Engineer: The target is an ArsR family transcriptional regulator from Parasutterella: MVLTSLEQSLLVFKVLSDPNRLRLYWLLTHVGAAICVCEAMRVLDLPQYETSKHLKQLREAGLVEAEKRGRFVYYKVKTPVSSFVQGIAQAVNAIDPESFKEDKKRCKEICCCFSDEQEK

The starting design is a nanobody: QVQLVESGGALVQPGGSLRLSCAASGFTVLNYNMSWYRQAPGKEREWVAAIIAGVGLTSYEDSVKGRFTISRDDARNTVYLQMNSLKPEDTAVYYCARYERYFKRRSYYWGQGTQVTVSS

This is the structural model for those sequences.
Amino acid sequence: MVLTSLEQSLLVFKVLSDPNRLRLYWLLTHVGAAICVCEAMRVLDLPQYETSKHLKQLREAGLVEAEKRGRFVYYKVKTPVSSFVQGIAQAVNAIDPESFKEDKKRCKEICCCFSDEQEK
Amino acid sequence: QVQLVESGGALVQPGGSLRLSCAASGFTVLNYNMSWYRQAPGKEREWVAAIIAGVGLTSYEDSVKGRFTISRDDARNTVYLQMNSLKPEDTAVYYCARYERYFKRRSYYWGQGTQVTVSS
Repeated sequence: MVLTSLEQSLLVFKVLSDPNRLRLYWLLTHVGAAICVCEAMRVLDLPQYETSKHLKQLREAGLVEAEKRGRFVYYKVKTPVSSFVQGIAQAVNAIDPESFKEDKKRCKEICCCFSDEQEK
Repeated sequence: QVQLVESGGALVQPGGSLRLSCAASGFTVLNYNMSWYRQAPGKEREWVAAIIAGVGLTSYEDSVKGRFTISRDDARNTVYLQMNSLKPEDTAVYYCARYERYFKRRSYYWGQGTQVTVSS
């Protein structure tokens, strides 16, 4: 079933209205790399089943995509993206980064998830 | 296969501007995190700027914020670094890089570099 443009937009807003899915999307747009469920669950400090559910919902909304590599499934920001989704990513990036301080700290500790700016 | 070719490096006076280009072949730049690094003589290569796959969020090393702008042209498969208000400490060989990460594995593809010299 193909959703209308309005229905797709509504789905994105609904999916991102959950704190954990918003945290996860913020993380993925700032990590700049694919991450597996095991990394995501540790960064968000959430159970695996809950993390997998959030990633599936983000994927169904067209915000992220999954890639299987061997026995692992990795998630990254979907490409290509519509101008609407580009605007959504910009809005999420405008949220005060203090709101994601602990997620960023754990990501750096667990998987060196942040962009090349922090890597040496 | 995967190739990155930097160009646009030159000798400029302090306060001047340059635009560096990184032409990519063998892959689509939109689908990968792309970055600029620089290396001054006798120093370690240091990160300068990055642009995130898909959504195109950008980030910068503190000393270049507000002066440098990374961008990409998806139609030309090219990444740019617009450098304004250049200072002598910006003198370096500038490298374009593609970053890839899967489950703690990291790899970079590097270009050959382009020399930027800022001197009065």

Both chains are numbered sequentially, with no antibody scheme. How does the nanobody sit?

Analyst: The predictions cannot place it reliably on the target. All structures and binding changes here are computed, with no measurement to confirm them.

Engineer: Call the best design so far the parent. I need a binder at least that good. Does Y108N, in CDR3, clear the bar?

Analyst: No, it is predicted to fall short. Asparagine replaces an aromatic ring with a small amide, but neither design has a dependable pose, so contacts cannot explain the loss.

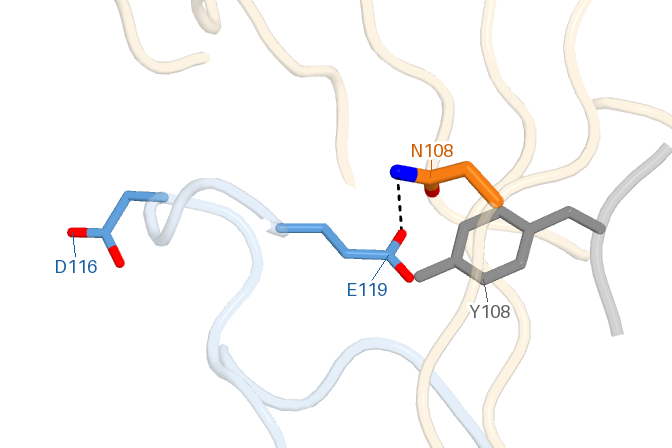
Y108N is shown with target Asp116 and Glu119, the old side chain in gray, the new in orange and target residues in blue. Here and below, any dashes link polar atoms that lie close in one sampled model; a bond that most other predictions lack is treated as absent in the text.

Engineer: Does N33I/R101F improve binding over the parent?

Analyst: No, predicted binding declines. The binder's polar Asn33 in CDR1 and charged Arg101 in CDR3 both become hydrophobic. The placement stays uncertain, and neither mutation can be blamed alone.

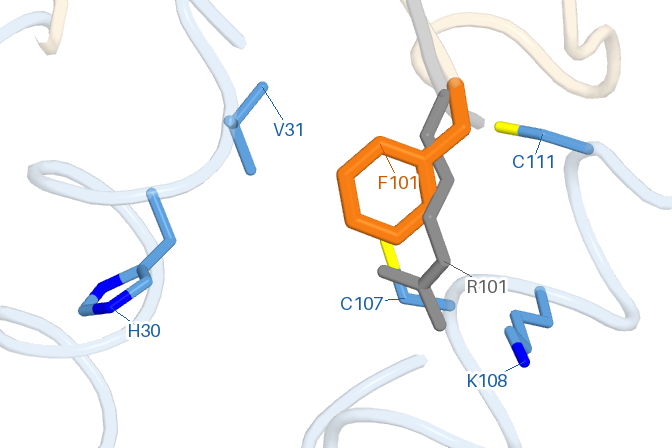
R101F is shown with target His30, Val31 and Cys111, the old binder laid onto the new pose.

Engineer: Is Y108K an improvement or a regression?

Analyst: A predicted regression. A flexible, positive side chain also fails to replace the binder's Tyr108. The ring may be useful, though there is no settled pose to show how.

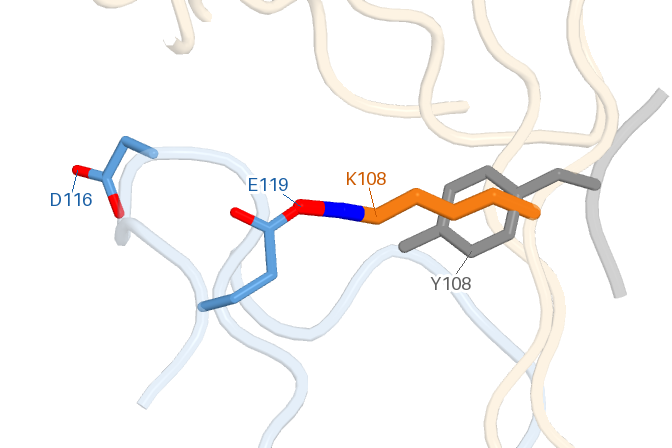
Y108K is shown with target Asp116 and Glu119.

Engineer: Is L57I, in CDR2, harmful or helpful?

Analyst: Very helpful, by prediction, and this design becomes the parent. The binder now has a well-defined pose, with Ile57 against Ala89, Gln90 and Asn93 on a target helix. Isoleucine branches closer to the backbone than leucine, and that more restricted shape may fit the helix surface better.

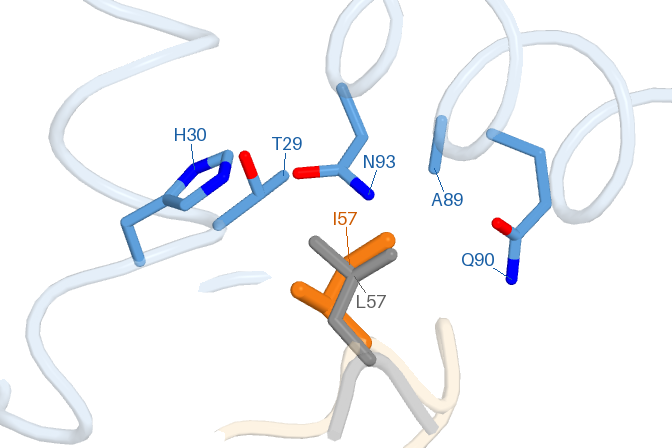
L57I is shown with target Thr29, His30, Ala89, Gln90 and Asn93.

Engineer: Does N33D at least match this parent?

Analyst: No, it is predicted to fall far short. The binder's Asn33 hydrogen-bonds to the backbone of target Gly32, whereas the aspartate design has no reliable pose. Aspartate is similar in size but charged, and lacks the amide's hydrogen-bond donor, which this site plausibly needs.

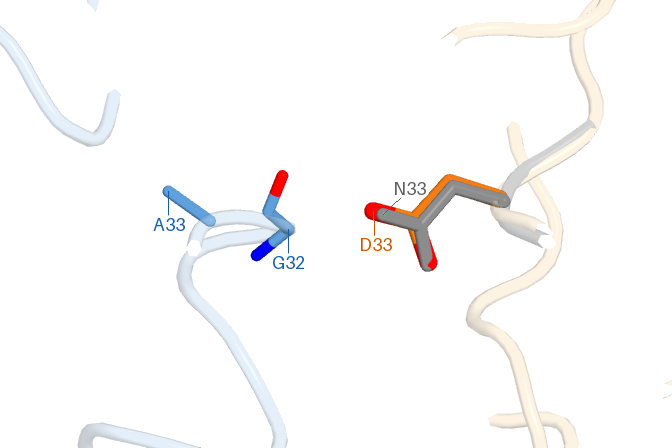
N33D is shown with target Gly32 and Ala33, the variant laid onto the parent's pose.

Engineer: Does Y99K, in CDR3, improve binding?

Analyst: No, computed binding declines sharply and the pose becomes uncertain. The binder's Tyr99 has no consistent target contact, so the interface offers no direct explanation. Its ring may support the shape of CDR3.

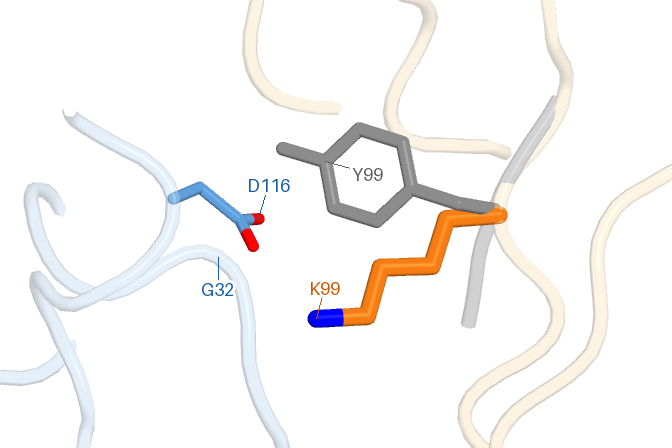
Y99K is shown with target Gly32 and Asp116, the variant laid onto the parent's pose.

Engineer: Is L30I/Y102P a step forward or back?

Analyst: A large step back in the predictions, leaving no clear pose. In the parent, Leu30 of CDR1 only grazes target Thr79, while Tyr102 of CDR3 rests against target Ala34, Arg69 and Tyr74 and hydrogen-bonds to Arg69. Proline removes the aromatic ring and constrains the backbone, a plausible cost, though L30I may contribute too.

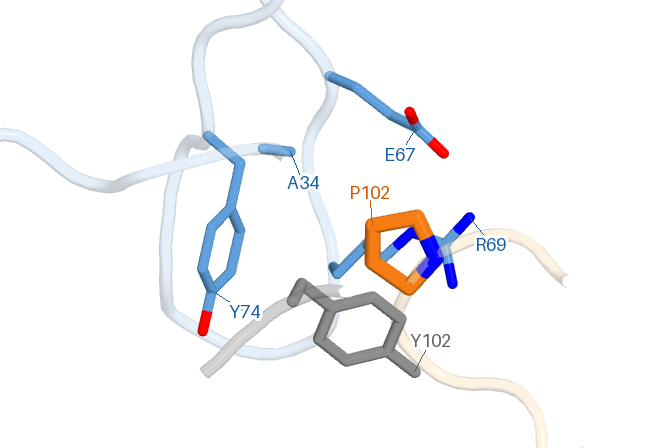
Y102P is shown with target Ala34, Glu67, Arg69 and Tyr74, the variant laid onto the parent's pose.

Engineer: Does I52S/A53Y, in CDR2, help or hurt?

Analyst: It is predicted to hurt. Both original residues touch the target lightly. The binder's Ser52 keeps only a brush with target Thr29, while its Tyr53 lies against target Lys76 and Val77 and bonds to the latter's backbone. The pose shifts and other hydrogen bonds form, but binder Ile57 leaves target Ala89, and binder Arg101 loses its bonds to the backbone of target Ala34 and Cys113. The local gains may not repay those losses.

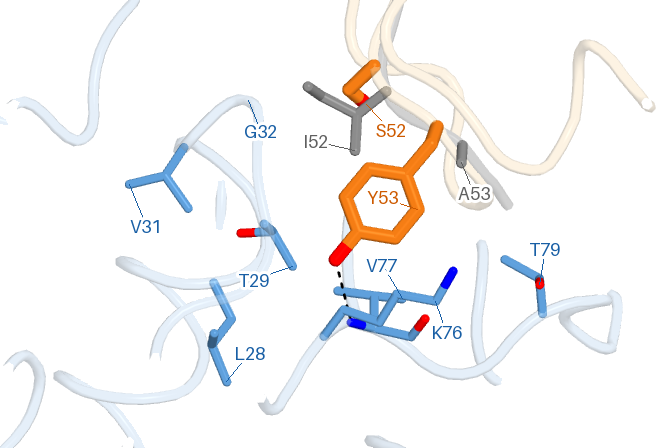
I52S/A53Y is shown with target Thr29, Gly32, Lys76, Val77 and Thr79.

Engineer: Does Y102F/F103R meet the parent's standard?

Analyst: No, it is expected to bind less well. The binder's Phe102 keeps contact with target Arg69 and Tyr74 but has no hydroxyl for the hydrogen bond. Its Phe103 lay against target Glu39, which Arg103 only skims, with no salt bridge despite the opposite charges. Binder Arg106 gains a bond to the backbone of target Cys112, but binder Arg101 loses the same bonds as before.

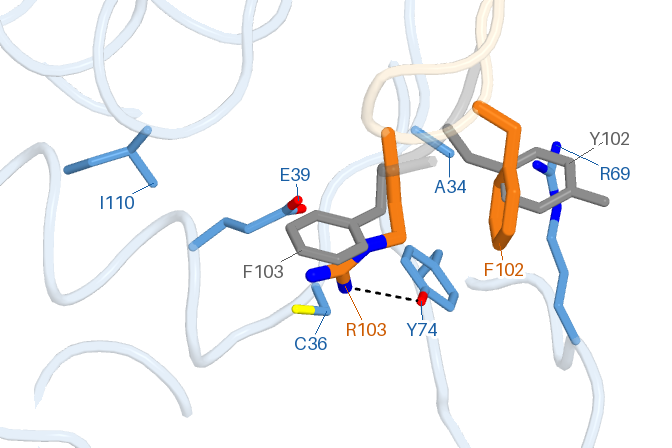
Y102F/F103R is shown with target Ala34, Cys36, Glu39, Arg69 and Tyr74.

Engineer: Does Y102F alone bind better than the parent?

Analyst: No, modelled binding declines. Without its hydroxyl, the ring merely brushes target Arg69. The neighbours suffer too: binder Arg101 loses its bonds to target Ala34 and Cys113, and binder Phe103 leaves target Glu39. The hydroxyl seems to help seat this whole stretch of CDR3.

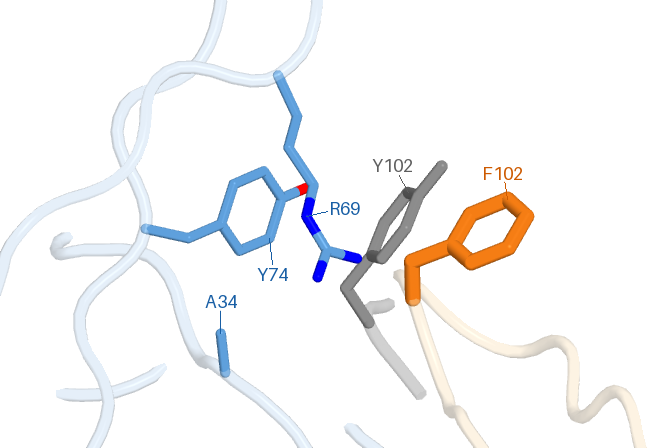
Y102F is shown with target Ala34, Arg69 and Tyr74.

Engineer: Is F103G an improvement or a regression?

Analyst: A predicted improvement, and it joins L57I in the parent. Glycine gives up the ring's packing against target Glu39, but binder Tyr102 now reaches target Glu67 and hydrogen-bonds to Lys76. Binder Arg101 moves a hydrogen bond from the backbone of target Cys113 to that of Cys111. Less bulk or more backbone freedom may let the loop settle better.

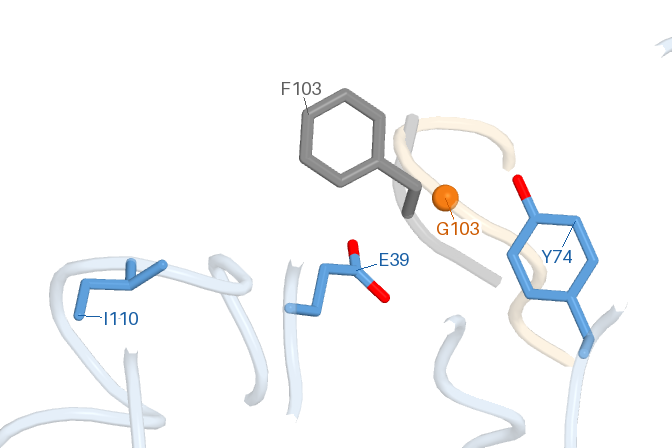
F103G is shown with target Glu39, Tyr74 and Ile110.

Engineer: Is Y102L harmful or helpful?

Analyst: Very harmful, according to the predictions. The parent's Tyr102 lies against target Ala34, Glu67, Arg69 and Tyr74, hydrogen-bonding to Glu67 and Lys76. Leucine retains only the packing with Arg69 and Tyr74. This charged strand surface appears to suit a flat ring with a polar tip.

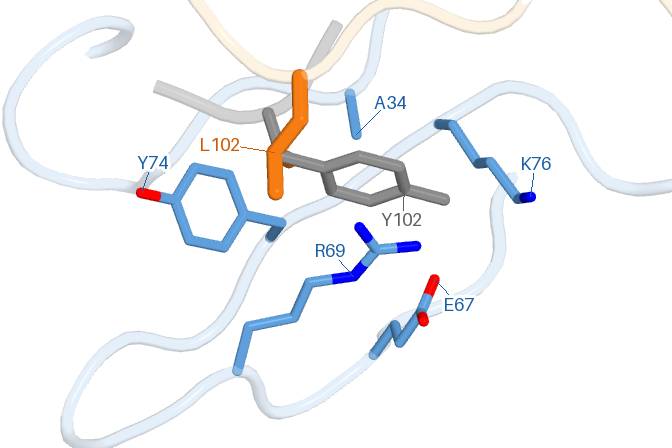
Y102L is shown with target Ala34, Glu67, Arg69, Tyr74 and Lys76.

Engineer: Does G54I/R101S clear the parent's bar?

Analyst: Yes, it is predicted to surpass it, and both mutations carry forward. In CDR2, Gly54 made only glancing contacts, whereas Ile54 nestles against target Val77, Val81 and Gln86, and its backbone bonds to Gln90. Those valines are natural partners for a hydrophobic side chain. Binder Ser101 gives up arginine's contacts with target Cys111 but keeps the packing with Ala33 and the backbone-to-backbone bond with Ala34, which needs no long side chain.

The pose also shifts. Binder Leu30, Asn31 and Ile52 gain packing with target Gln86, Pro80 and Val31 respectively. Binder Asn33 loses packing with target Gly32, as does binder Ile57 with target Ala89 and Gln90. The credit belongs to the pair, since neither mutation appears alone.

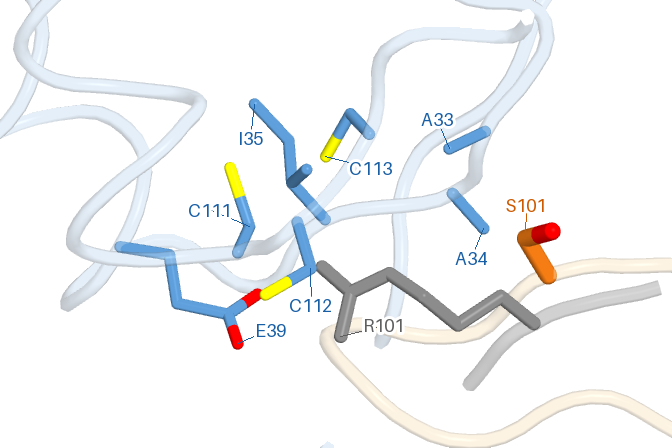
R101S is shown with target Ala33, Ala34, Glu39 and Cys111.

Engineer: On this parent, does Y108K improve binding?

Analyst: No, predicted binding declines again. The binder's Tyr108 lightly touches target Glu119, and lysine finds no lasting contact despite that nearby negative charge. So faint a contact explains little, and the tyrosine may matter more to the binder's own structure.

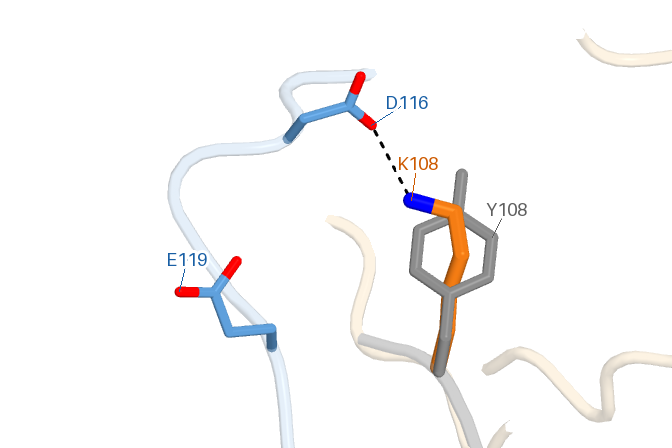
Y108K is shown with target Asp116 and Glu119.

Engineer: Is I52T/V55Q, in CDR2, a gain or a loss?

Analyst: A large predicted loss. Binder position 52 moves from target Val31 to Gly32. Binder Val55 sat against target Thr29, Ala89, Gln90 and Asn93, with its backbone bonded to Gln90. Glutamine adds hydrogen bonds to Thr29 and the Ala89 backbone but loses Gln90. Binder Ile54 also loses target Val77, Gln86 and its own Gln90 bond. Together, the more polar residues seem to unseat CDR2.

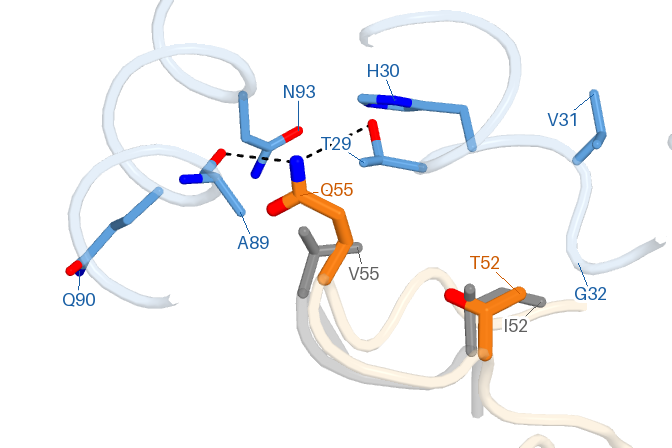
I52T/V55Q is shown with target Thr29, Val31, Gly32, Ala89, Gln90 and Asn93.

Engineer: Does S59R/Y102N help or harm?

Analyst: It harms predicted binding. In CDR2, Ser59 had no steady partner, while Arg59 bonds to the backbone of target His30 and forms a salt bridge with Asp116. Binder Arg106 gains another with target Glu119. However, binder Asn102 engages only target Arg69, and binder Ile52 leaves target Val31. The new charge pairs apparently cannot offset the lost contacts, though the mutations' effects are not separated.

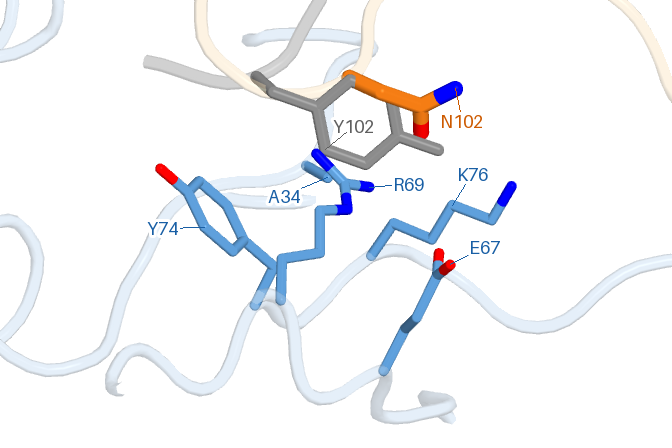
Y102N is shown with target Ala34, Glu67, Arg69, Tyr74 and Lys76.

Engineer: Is K104R, in CDR3, at least as good as the parent?

Analyst: Yes, it is predicted to roughly match it, so the parent stays. Binder Lys104 rests against target Cys112, while arginine skims Ile110 and Cys111, and binder Trp47 picks up target Glu117. The charge is conserved, and the contact changes may cancel out.

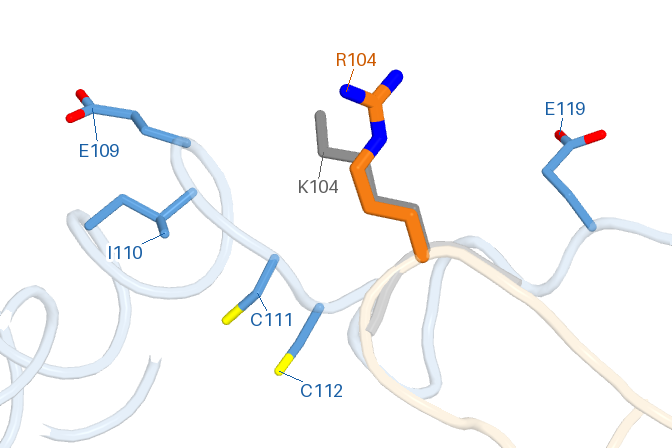
K104R is shown with target Ile110, Cys111 and Cys112.

Engineer: Which design is best overall?

Analyst: G54I/L57I/R101S/F103G, which has a confidently modelled interface and is predicted to bind far better than the start: QVQLVESGGALVQPGGSLRLSCAASGFTVLNYNMSWYRQAPGKEREWVAAIIAIVGITSYEDSVKGRFTISRDDARNTVYLQMNSLKPEDTAVYYCARYESYGKRRSYYWGQGTQVTVSS

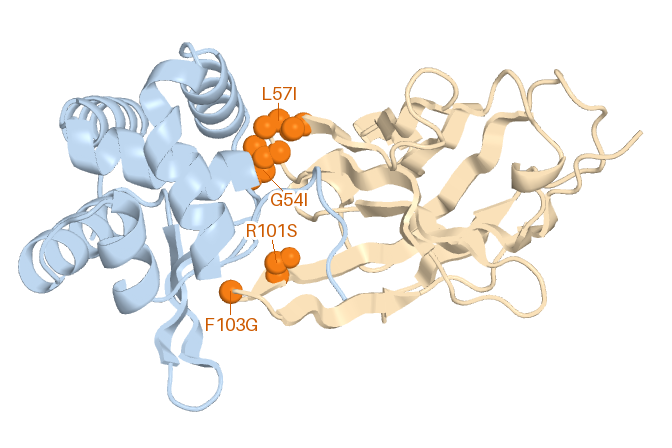
The final complex is shown with the target in pale blue, the binder in pale orange and side chains that differ from the start as orange spheres.

Engineer: What does this target want from a binder?

Analyst: The predictions favor branched hydrophobic side chains in CDR2: Ile52 against target Val31, Ile54 against Val77, Val81 and Gln86, Val55 against Thr29 and the helix around Gln90, and Ile57 against His30. In CDR1, they favor Asn33's amide beside the backbone of target Gly32, with the binder's Leu30 and Asn31 adding contacts along the target from Thr79 to Gln86.

In CDR3, they favor Tyr102, its ring against target Arg69 and Tyr74 and its hydroxyl available to Glu67 and Lys76. Beside it, the binder does well with glycine at 103, a backbone bond from 101 to target Ala34, and either lysine or arginine at 104.

The predictions argue against replacing the binder's Tyr102, putting an acid at 33, or making 52 and 55 polar together. They also favor keeping its Tyr99 and Tyr108, however little those touch the target, and avoiding new hydrogen bonds or salt bridges that come at the expense of CDR2's packing.